The target was a DUF3224 domain-containing protein from the Terrabacteria group.

Target sequence: MLGEKIGSMQQTTRDKLLPGNGALPRFETTAQGSGTLAGTEVNGMATYTADMRADGTVYGECPNQGVVMAADGIATFTATGIGTFTEDGGAIFKGVVYFQASAPSLLSLNGKAIVYDWVVDPEGNASWDLWEWK

Starting binder sequence: SDEEARVEAVERQLRIIRRAMRAIRRMEKNAEYYDDEERKEWERNIREYERRMRRQYSLLMAQLRIYRRRLRRKKKKQ

Folding the sequences together gives this model.
Amino acid sequence: MLGEKIGSMQQTTRDKLLPGNGALPRFETTAQGSGTLAGTEVNGMATYTADMRADGTVYGECPNQGVVMAADGIATFTATGIGTFTEDGGAIFKGVVYFQASAPSLLSLNGKAIVYDWVVDPEGNASWDLWEWK
Amino acid sequence: SDEEARVEAVERQLRIIRRAMRAIRRMEKNAEYYDDEERKEWERNIREYERRMRRQYSLLMAQLRIYRRRLRRKKKKQ
């Protein structure tokens, strides 16, 4: 039950390997960029951590460590996602994001479950596409 | 068969490790550092992951050889 596409952003990412006990990587990614959200031009930045699991999936979390900024204010967000590394060394995630918006232009984001695709290429360029889960 | 499932499970784990190796090499290729301390920490972490991945890969390869031998013996009896 996906509604309208409500956002599309292009971002650049920077990764940092985190120490861990096992062979599968734990990492932190910082992303920043710009796009459109709820019909409004925004800039955004976020930091998330991700863990590769034994089944080959990667679980990512951004616990209130994301923000989008419009001309009239901000919205902060929390997200989770599950994904994989791609054959060429990038990553794909699917998940849910929850916004807490104070900017008048972004208020329609409040109270919604919003699903996304997050696709990172091997160069660290990423696209974030968002739909309302109705 | 049980033997086929065991071979497939080990093969899947080997692919997972290969994908992880590729991912950390791409992260390293694209890495940017603020200073030498950050660079050294990053290099230490990647060396540790590579060491663990190589060890696990070796162990899985040895296990795969055992399961493939069992599967060949089962097929020969058929």

All structures and outcomes here were predicted by computer, and none has been tested experimentally.

Step 1 introduced Tyr49Phe into the starting binder, which served as the reference (the best design so far). Tyr49, on helix 2, lay against target Leu17, Ala23, Leu24 and Pro25 and hydrogen-bonded to the backbone of target Leu18 and Arg26. Predicted binding went sharply down, and the mutation was dropped. The variant could not be placed reliably on the target. Phenylalanine lacks only the hydroxyl, so that group's hydrogen bonds probably anchored the ring.

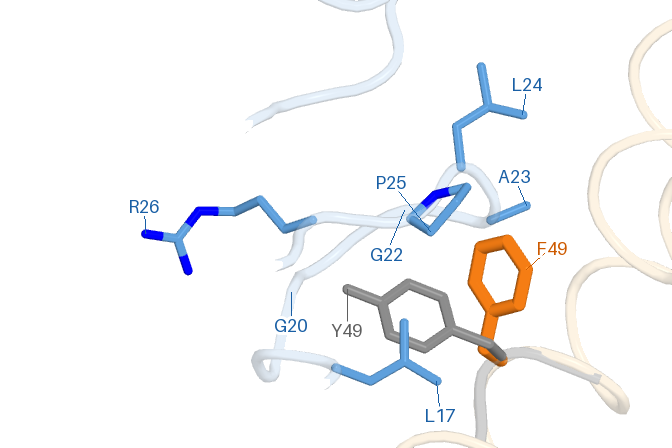
Tyr49Phe laid onto the earlier pose, with the old side chain gray, the new one orange and target residues, including Leu17, Pro25 and Arg26, blue. These views use one predicted model apiece and draw its polar contacts as dashes; some don't hold up in repeat predictions, and the text doesn't count them.

Step 2 tried Glu38Leu, at a helix 2 residue that formed a salt bridge with target Lys16. With this mutation included, the binder was expected to underperform the reference, which stayed in place. Leu38 found no lasting contact, and binder Asn30 lost its hydrogen bond to the backbone of target Pro122. Removing the lysine's charged partner was the likely cause.

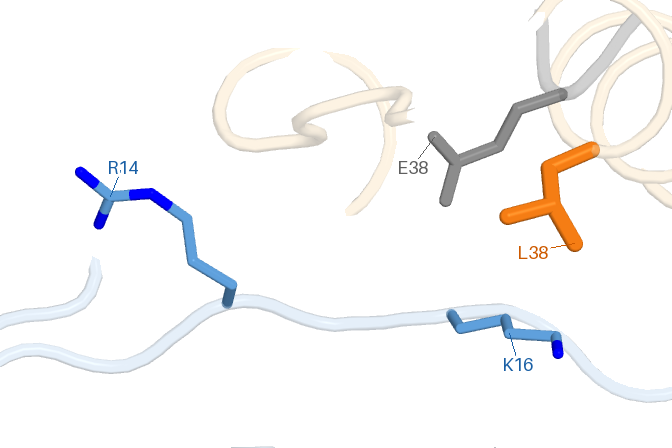
Glu38Leu beside target Arg14 and Lys16.

Step 3 was Arg22Lys, on helix 1. Arg22 made a salt bridge with target Glu87 and a hydrogen bond to its backbone. The variant's predicted affinity held steady, and it was not adopted. Lys22 kept the hydrogen bond and rested against target Glu87 and Asp88, while binder Arg19 stopped packing against that glutamate. The lost salt bridge was apparently dispensable.

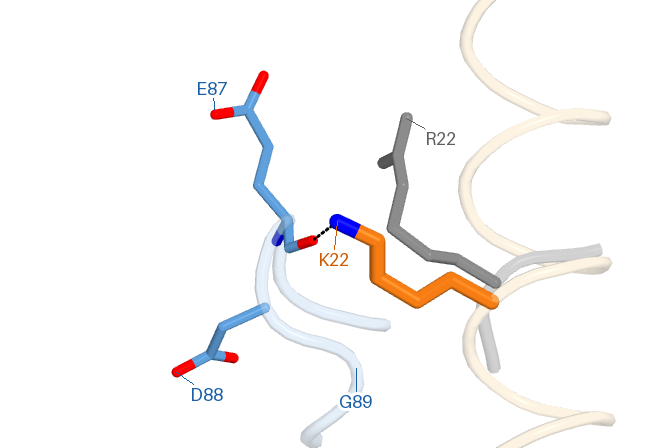
Arg22Lys beside target Glu87, Asp88 and Gly89.

Step 4 made Glu32Lys in the loop between the helices, where Glu32 only grazed target Arg14. Carrying it, the binder was about unchanged in modelled binding, so the reference stood. Lys32 lay against that arginine and hydrogen-bonded to it through its own backbone. Charge seemed to matter little here.

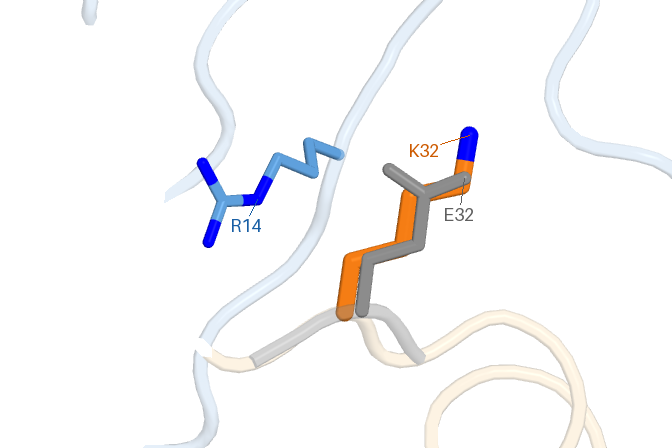
Glu32Lys beside target Arg14.

Step 5 tested Trp42His on helix 2, where Trp42 rested on target Lys16 and Leu17. Predicted binding moved upward, and the variant became the reference. His42 kept both contacts and added a hydrogen bond to the backbone of target Leu17. Binder Glu38 gained packing against target Lys16, although binder Gln13 lost its bond to the backbone of target Ala54. A smaller, more polar ring probably suited the exposed backbone of this strand.

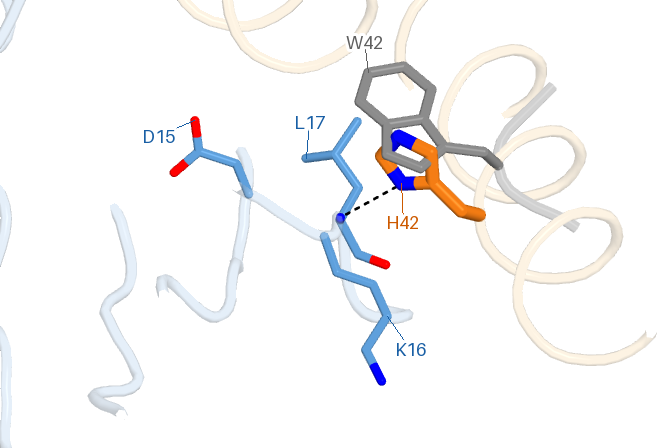
Trp42His beside target Asp15, Lys16 and Leu17.

Step 6 was Arg12Asp, at a helix 1 residue that hydrogen-bonded to the backbone of target Asp55. With it, the binder was predicted to track the reference closely, and it was not kept. Asp12 made no persistent contact, suggesting that the bond at this edge of the interface contributed little.

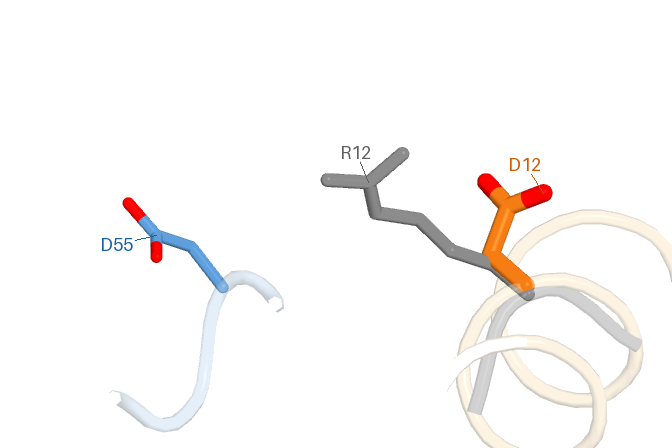
Arg12Asp near target Asp55.

Step 7 introduced Ala20Ser on helix 1, where Ala20 sat against target Pro25 and Met52. The variant's computed affinity declined steeply, and it was discarded. Ser20 touched only the methionine, and binder Ile16 came away from target Leu24. A hydroxyl was probably costly to bury against this nonpolar patch, and serine also favors helices less than alanine does.

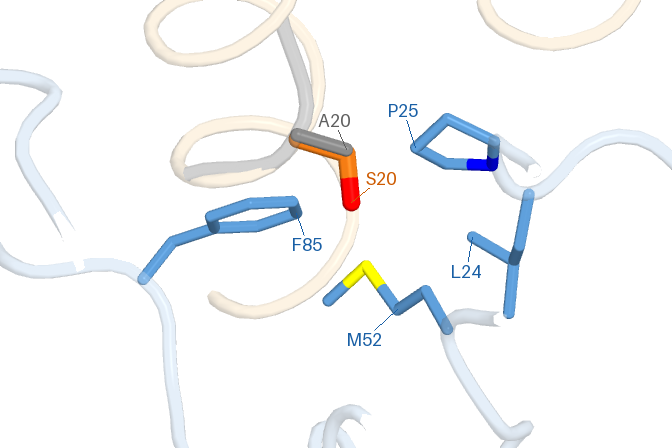
Ala20Ser among target Leu24, Pro25, Met52 and Phe85.

Step 8 tried Asn45Asp on helix 2. Asn45 touched target Leu17 and Pro19 and hydrogen-bonded to the leucine's backbone. Carrying the mutation, the binder was impaired in predicted binding, and the reference remained. The pose shifted, rearranging several helix 1 contacts, and Asp45 instead bonded to the backbone of target Gly20 and touched target Ala23. Aspartate cannot donate a hydrogen bond to a backbone carbonyl as asparagine can, which may explain the move.

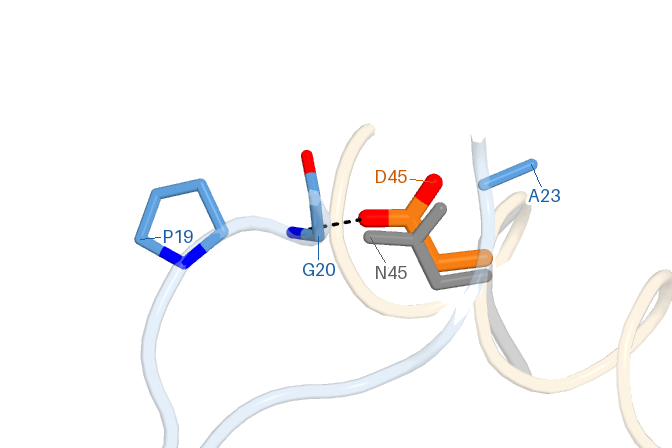
Asn45Asp near target Pro19, Gly20 and Ala23, with the old binder laid onto the new pose.

Step 9 combined Ala23Pro/Ile24Leu on helix 1. Binder Ala23 touched target Phe85, and Ile24 touched target Leu17 and Pro25. Predicted binding fell a long way, and neither mutation was kept. No dependable pose emerged. Proline in mid-helix was the natural suspect because it interrupts backbone hydrogen bonding, but neither change was tested alone.

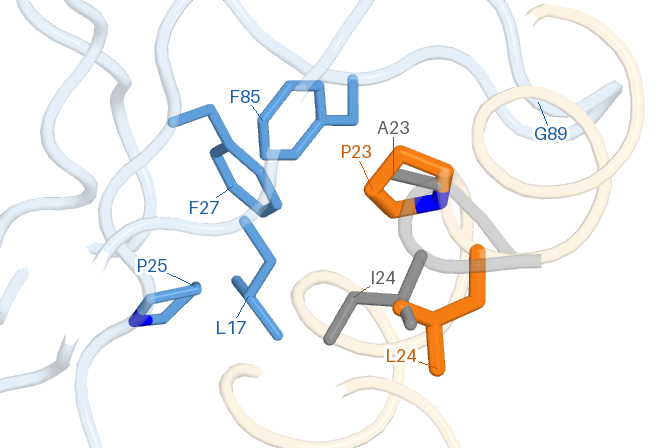
Ala23Pro/Ile24Leu near target Leu17, Pro25, Phe27 and Phe85.

Step 10 paired Ile17Trp/Asn30Gln, both on helix 1. Ile17 had no regular target contact, whereas in the current reference Asn30 made side-chain and backbone hydrogen bonds with target Thr13 and Asp15. With both included, the binder was expected to fall far short of the reference, and the pair was dropped. The pose moved: Trp17 bonded to the backbone of target Ala54 and Asp55, while Gln30 held no contact. Either the bulky ring or the longer amide could have displaced the helix.

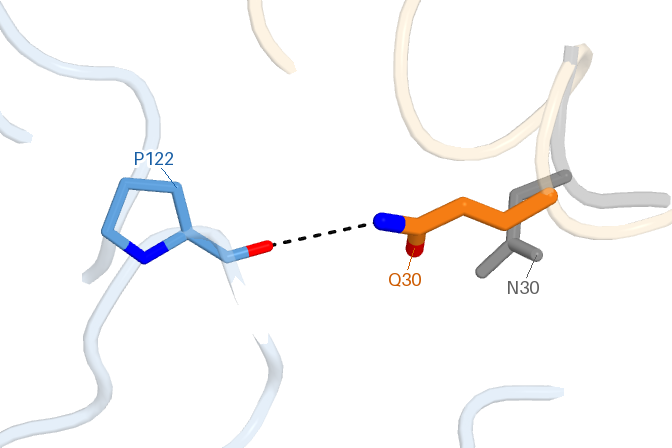
Asn30Gln near target Pro122, with the old binder laid onto the new pose.

Step 11 made Glu32Tyr. In this reference, Glu32 lay against target Arg14 and formed a salt bridge with it. The variant's predicted affinity stayed level, and it was set aside. Tyr32 touched target Arg14 and Thr30, and its backbone bonded to that of target Asp15. Binder Arg19 and Asn30 gained contacts, while Glu38 lost packing against target Lys16. As with lysine, this loop position appeared tolerant.

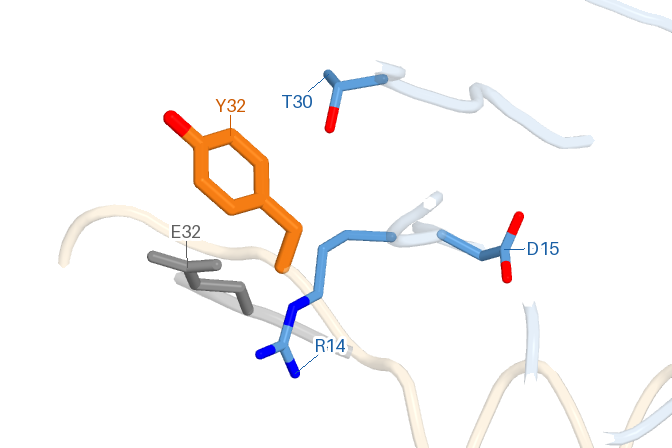
Glu32Tyr beside target Arg14, Asp15 and Thr30.

Step 12 tested Gln13Ile/Arg26Leu on helix 1. Gln13 merely brushed target Ala54, while binder Arg26 formed a salt bridge with target Asp15, bonded to the backbone of target Gly89 and touched target Pro122. Carrying the pair, the binder was severely impaired in modelled binding, and the reference was retained. The variant had no trustworthy placement. Losing the arginine's polar network seemed the likelier cause, though the two effects were not separated.

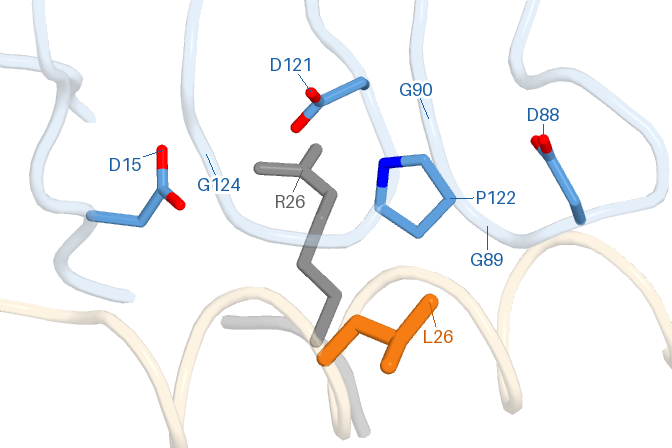
Arg26Leu laid onto the earlier pose, near target Asp15, Gly89 and Pro122.

Step 13 was Met27Ile/Arg52Thr. Met27, on helix 1, nestled against target Asp15, Leu17, Phe27 and Phe85. Arg52, on helix 2, bonded to the backbone of target Gly20 and Gly22 and touched target Ala23. Predicted binding went down, and both were rejected. Ile27 gained target Lys16 but lost Phe85, and Thr52 kept only the alanine contact. Binder Ile16, Arg19 and Glu38 also lost contacts. Both replacements were shorter and branched, so lost reach at either site could have been responsible.

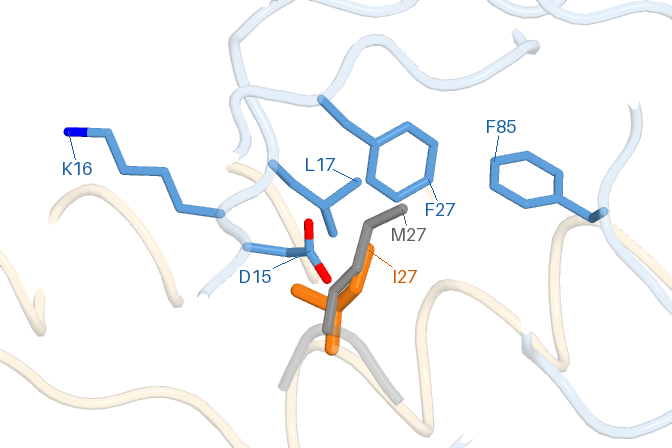
Met27Ile among target Asp15, Lys16, Leu17, Phe27 and Phe85.

Step 14 introduced Ile17Gly/Glu32Arg. Ile17 had no lasting target contact, and Glu32 was salt-bridged to target Arg14. With these included, the binder was predicted to trail the reference badly, and they were not carried forward. Gly17 made no contact, Arg32 touched target Arg14 without the bridge, and binder Ile16, Arg19 and Arg22 lost contacts. Position 32 had tolerated lysine earlier, so glycine destabilizing helix 1 was a plausible but unisolated cause.

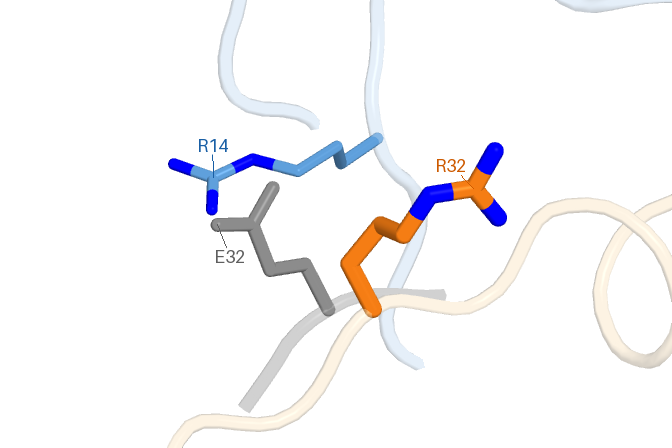
Glu32Arg beside target Arg14.

Step 15 tried Ile24Val, where Ile24 pressed against target Leu17 and Pro25. The variant's computed affinity improved, and it became the reference. Val24 retained both contacts, while binder Ile16 left target Leu24 and binder Met53 left target Pro25. The contacts did not explain the gain, though the smaller side chain may have fitted more easily.

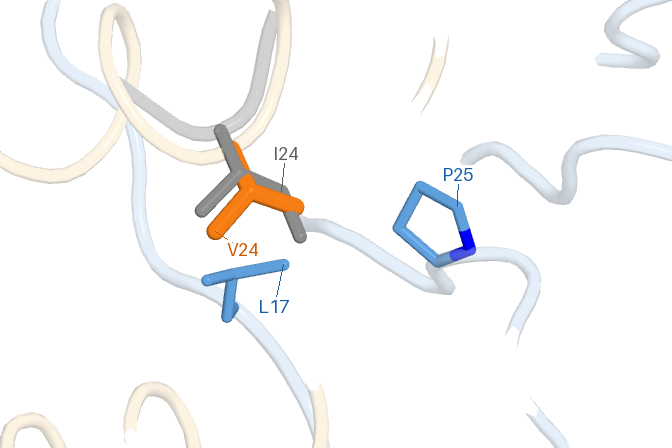
Ile24Val against target Leu17 and Pro25.

Step 16 applied Ala20Ser to the new reference, in which Ala20 touched target Met52. Carrying it, the binder was greatly impaired in predicted binding, and the mutation was again discarded. Ser20 still touched the methionine, but binder Arg19 lost its hydrogen bond to the backbone of target Phe85. The repeat suggested a real preference for a small nonpolar side chain here.

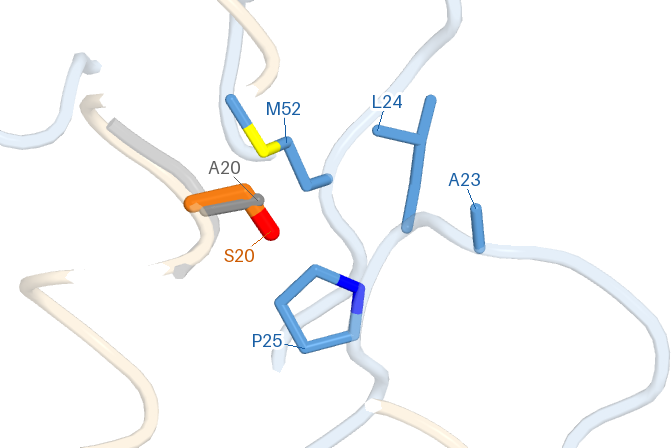
Ala20Ser near target Ala23, Leu24, Pro25 and Met52.

Step 17 made Lys74Leu near the end of helix 2, where Lys74 had no sustained target contact. Predicted binding moved in neither direction, and the reference stood. Leu74 also stayed clear of the target, presumably too distant to matter.

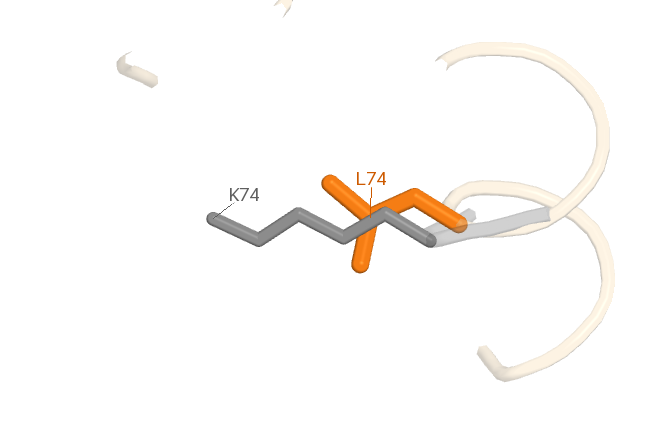
Lys74Leu, with no target residue close enough to be drawn.

Step 18 combined Arg19Leu/Arg22Lys on helix 1. Arg19 bonded to the backbone of target Phe85 and both touched and salt-bridged target Glu87. Arg22 bonded to the backbone of target Glu87 and lay along target Glu87, Asp88 and Gly89. With both included, the binder was expected to outbind the reference, and the variant replaced it. Leu19 gave up the polar bonds and packed against target Phe85 and Glu87, while Lys22 preserved the arginine's contacts. Arg22Lys alone had been neutral in the starting binder, which pointed to leucine's nonpolar packing, although Arg19Leu was never tested alone.

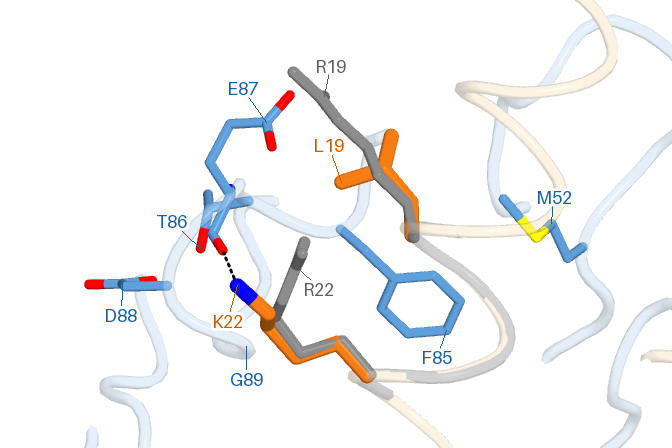
Arg19Leu/Arg22Lys near target Phe85, Glu87, Asp88 and Gly89.

The best design overall carried Arg19Leu/Arg22Lys/Ile24Val/Trp42His. It was predicted to bind far better than the starting binder, with a confidently modelled interface.

Final binder sequence: SDEEARVEAVERQLRIIRLAMKAVRRMEKNAEYYDDEERKEHERNIREYERRMRRQYSLLMAQLRIYRRRLRRKKKKQ

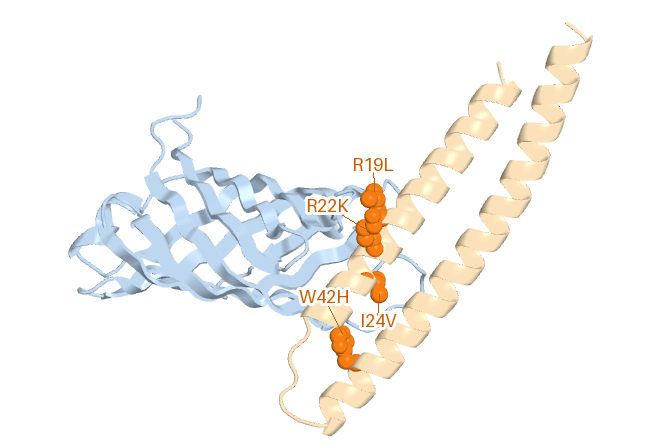
The whole final complex, with the target pale blue, the binder pale orange and the side chains that differ from the start as orange spheres.

Against this target, the predictions favored a nonpolar face on helix 1 covering target Leu17, Pro25, Phe27, Met52 and Phe85. Binder position 20 needed to be small and nonpolar, and valine outdid isoleucine at 24. Leu19, Ala23 and Met27 completed that face, although the evidence for them came from paired mutations.

Around it, the predictions favored side chains able to hydrogen-bond to the target's backbone from Leu17 to Arg26, namely binder Tyr49, His42 and Asn45, along with Glu38 opposite target Lys16. Binder Arg26, Asn30 and Arg52 also looked worth keeping, again on paired evidence. Position 22 accepted either arginine or lysine, and the single mutations at 12, 32 and 74 made little difference.

The changes to avoid, by these predictions, were removing the hydroxyl at 49, adding one at 20, putting an acid at 45 and replacing the one at 38 with leucine. Proline at 23 and glycine or tryptophan at 17 also warranted caution, since each appeared only in pairs predicted to bind far worse.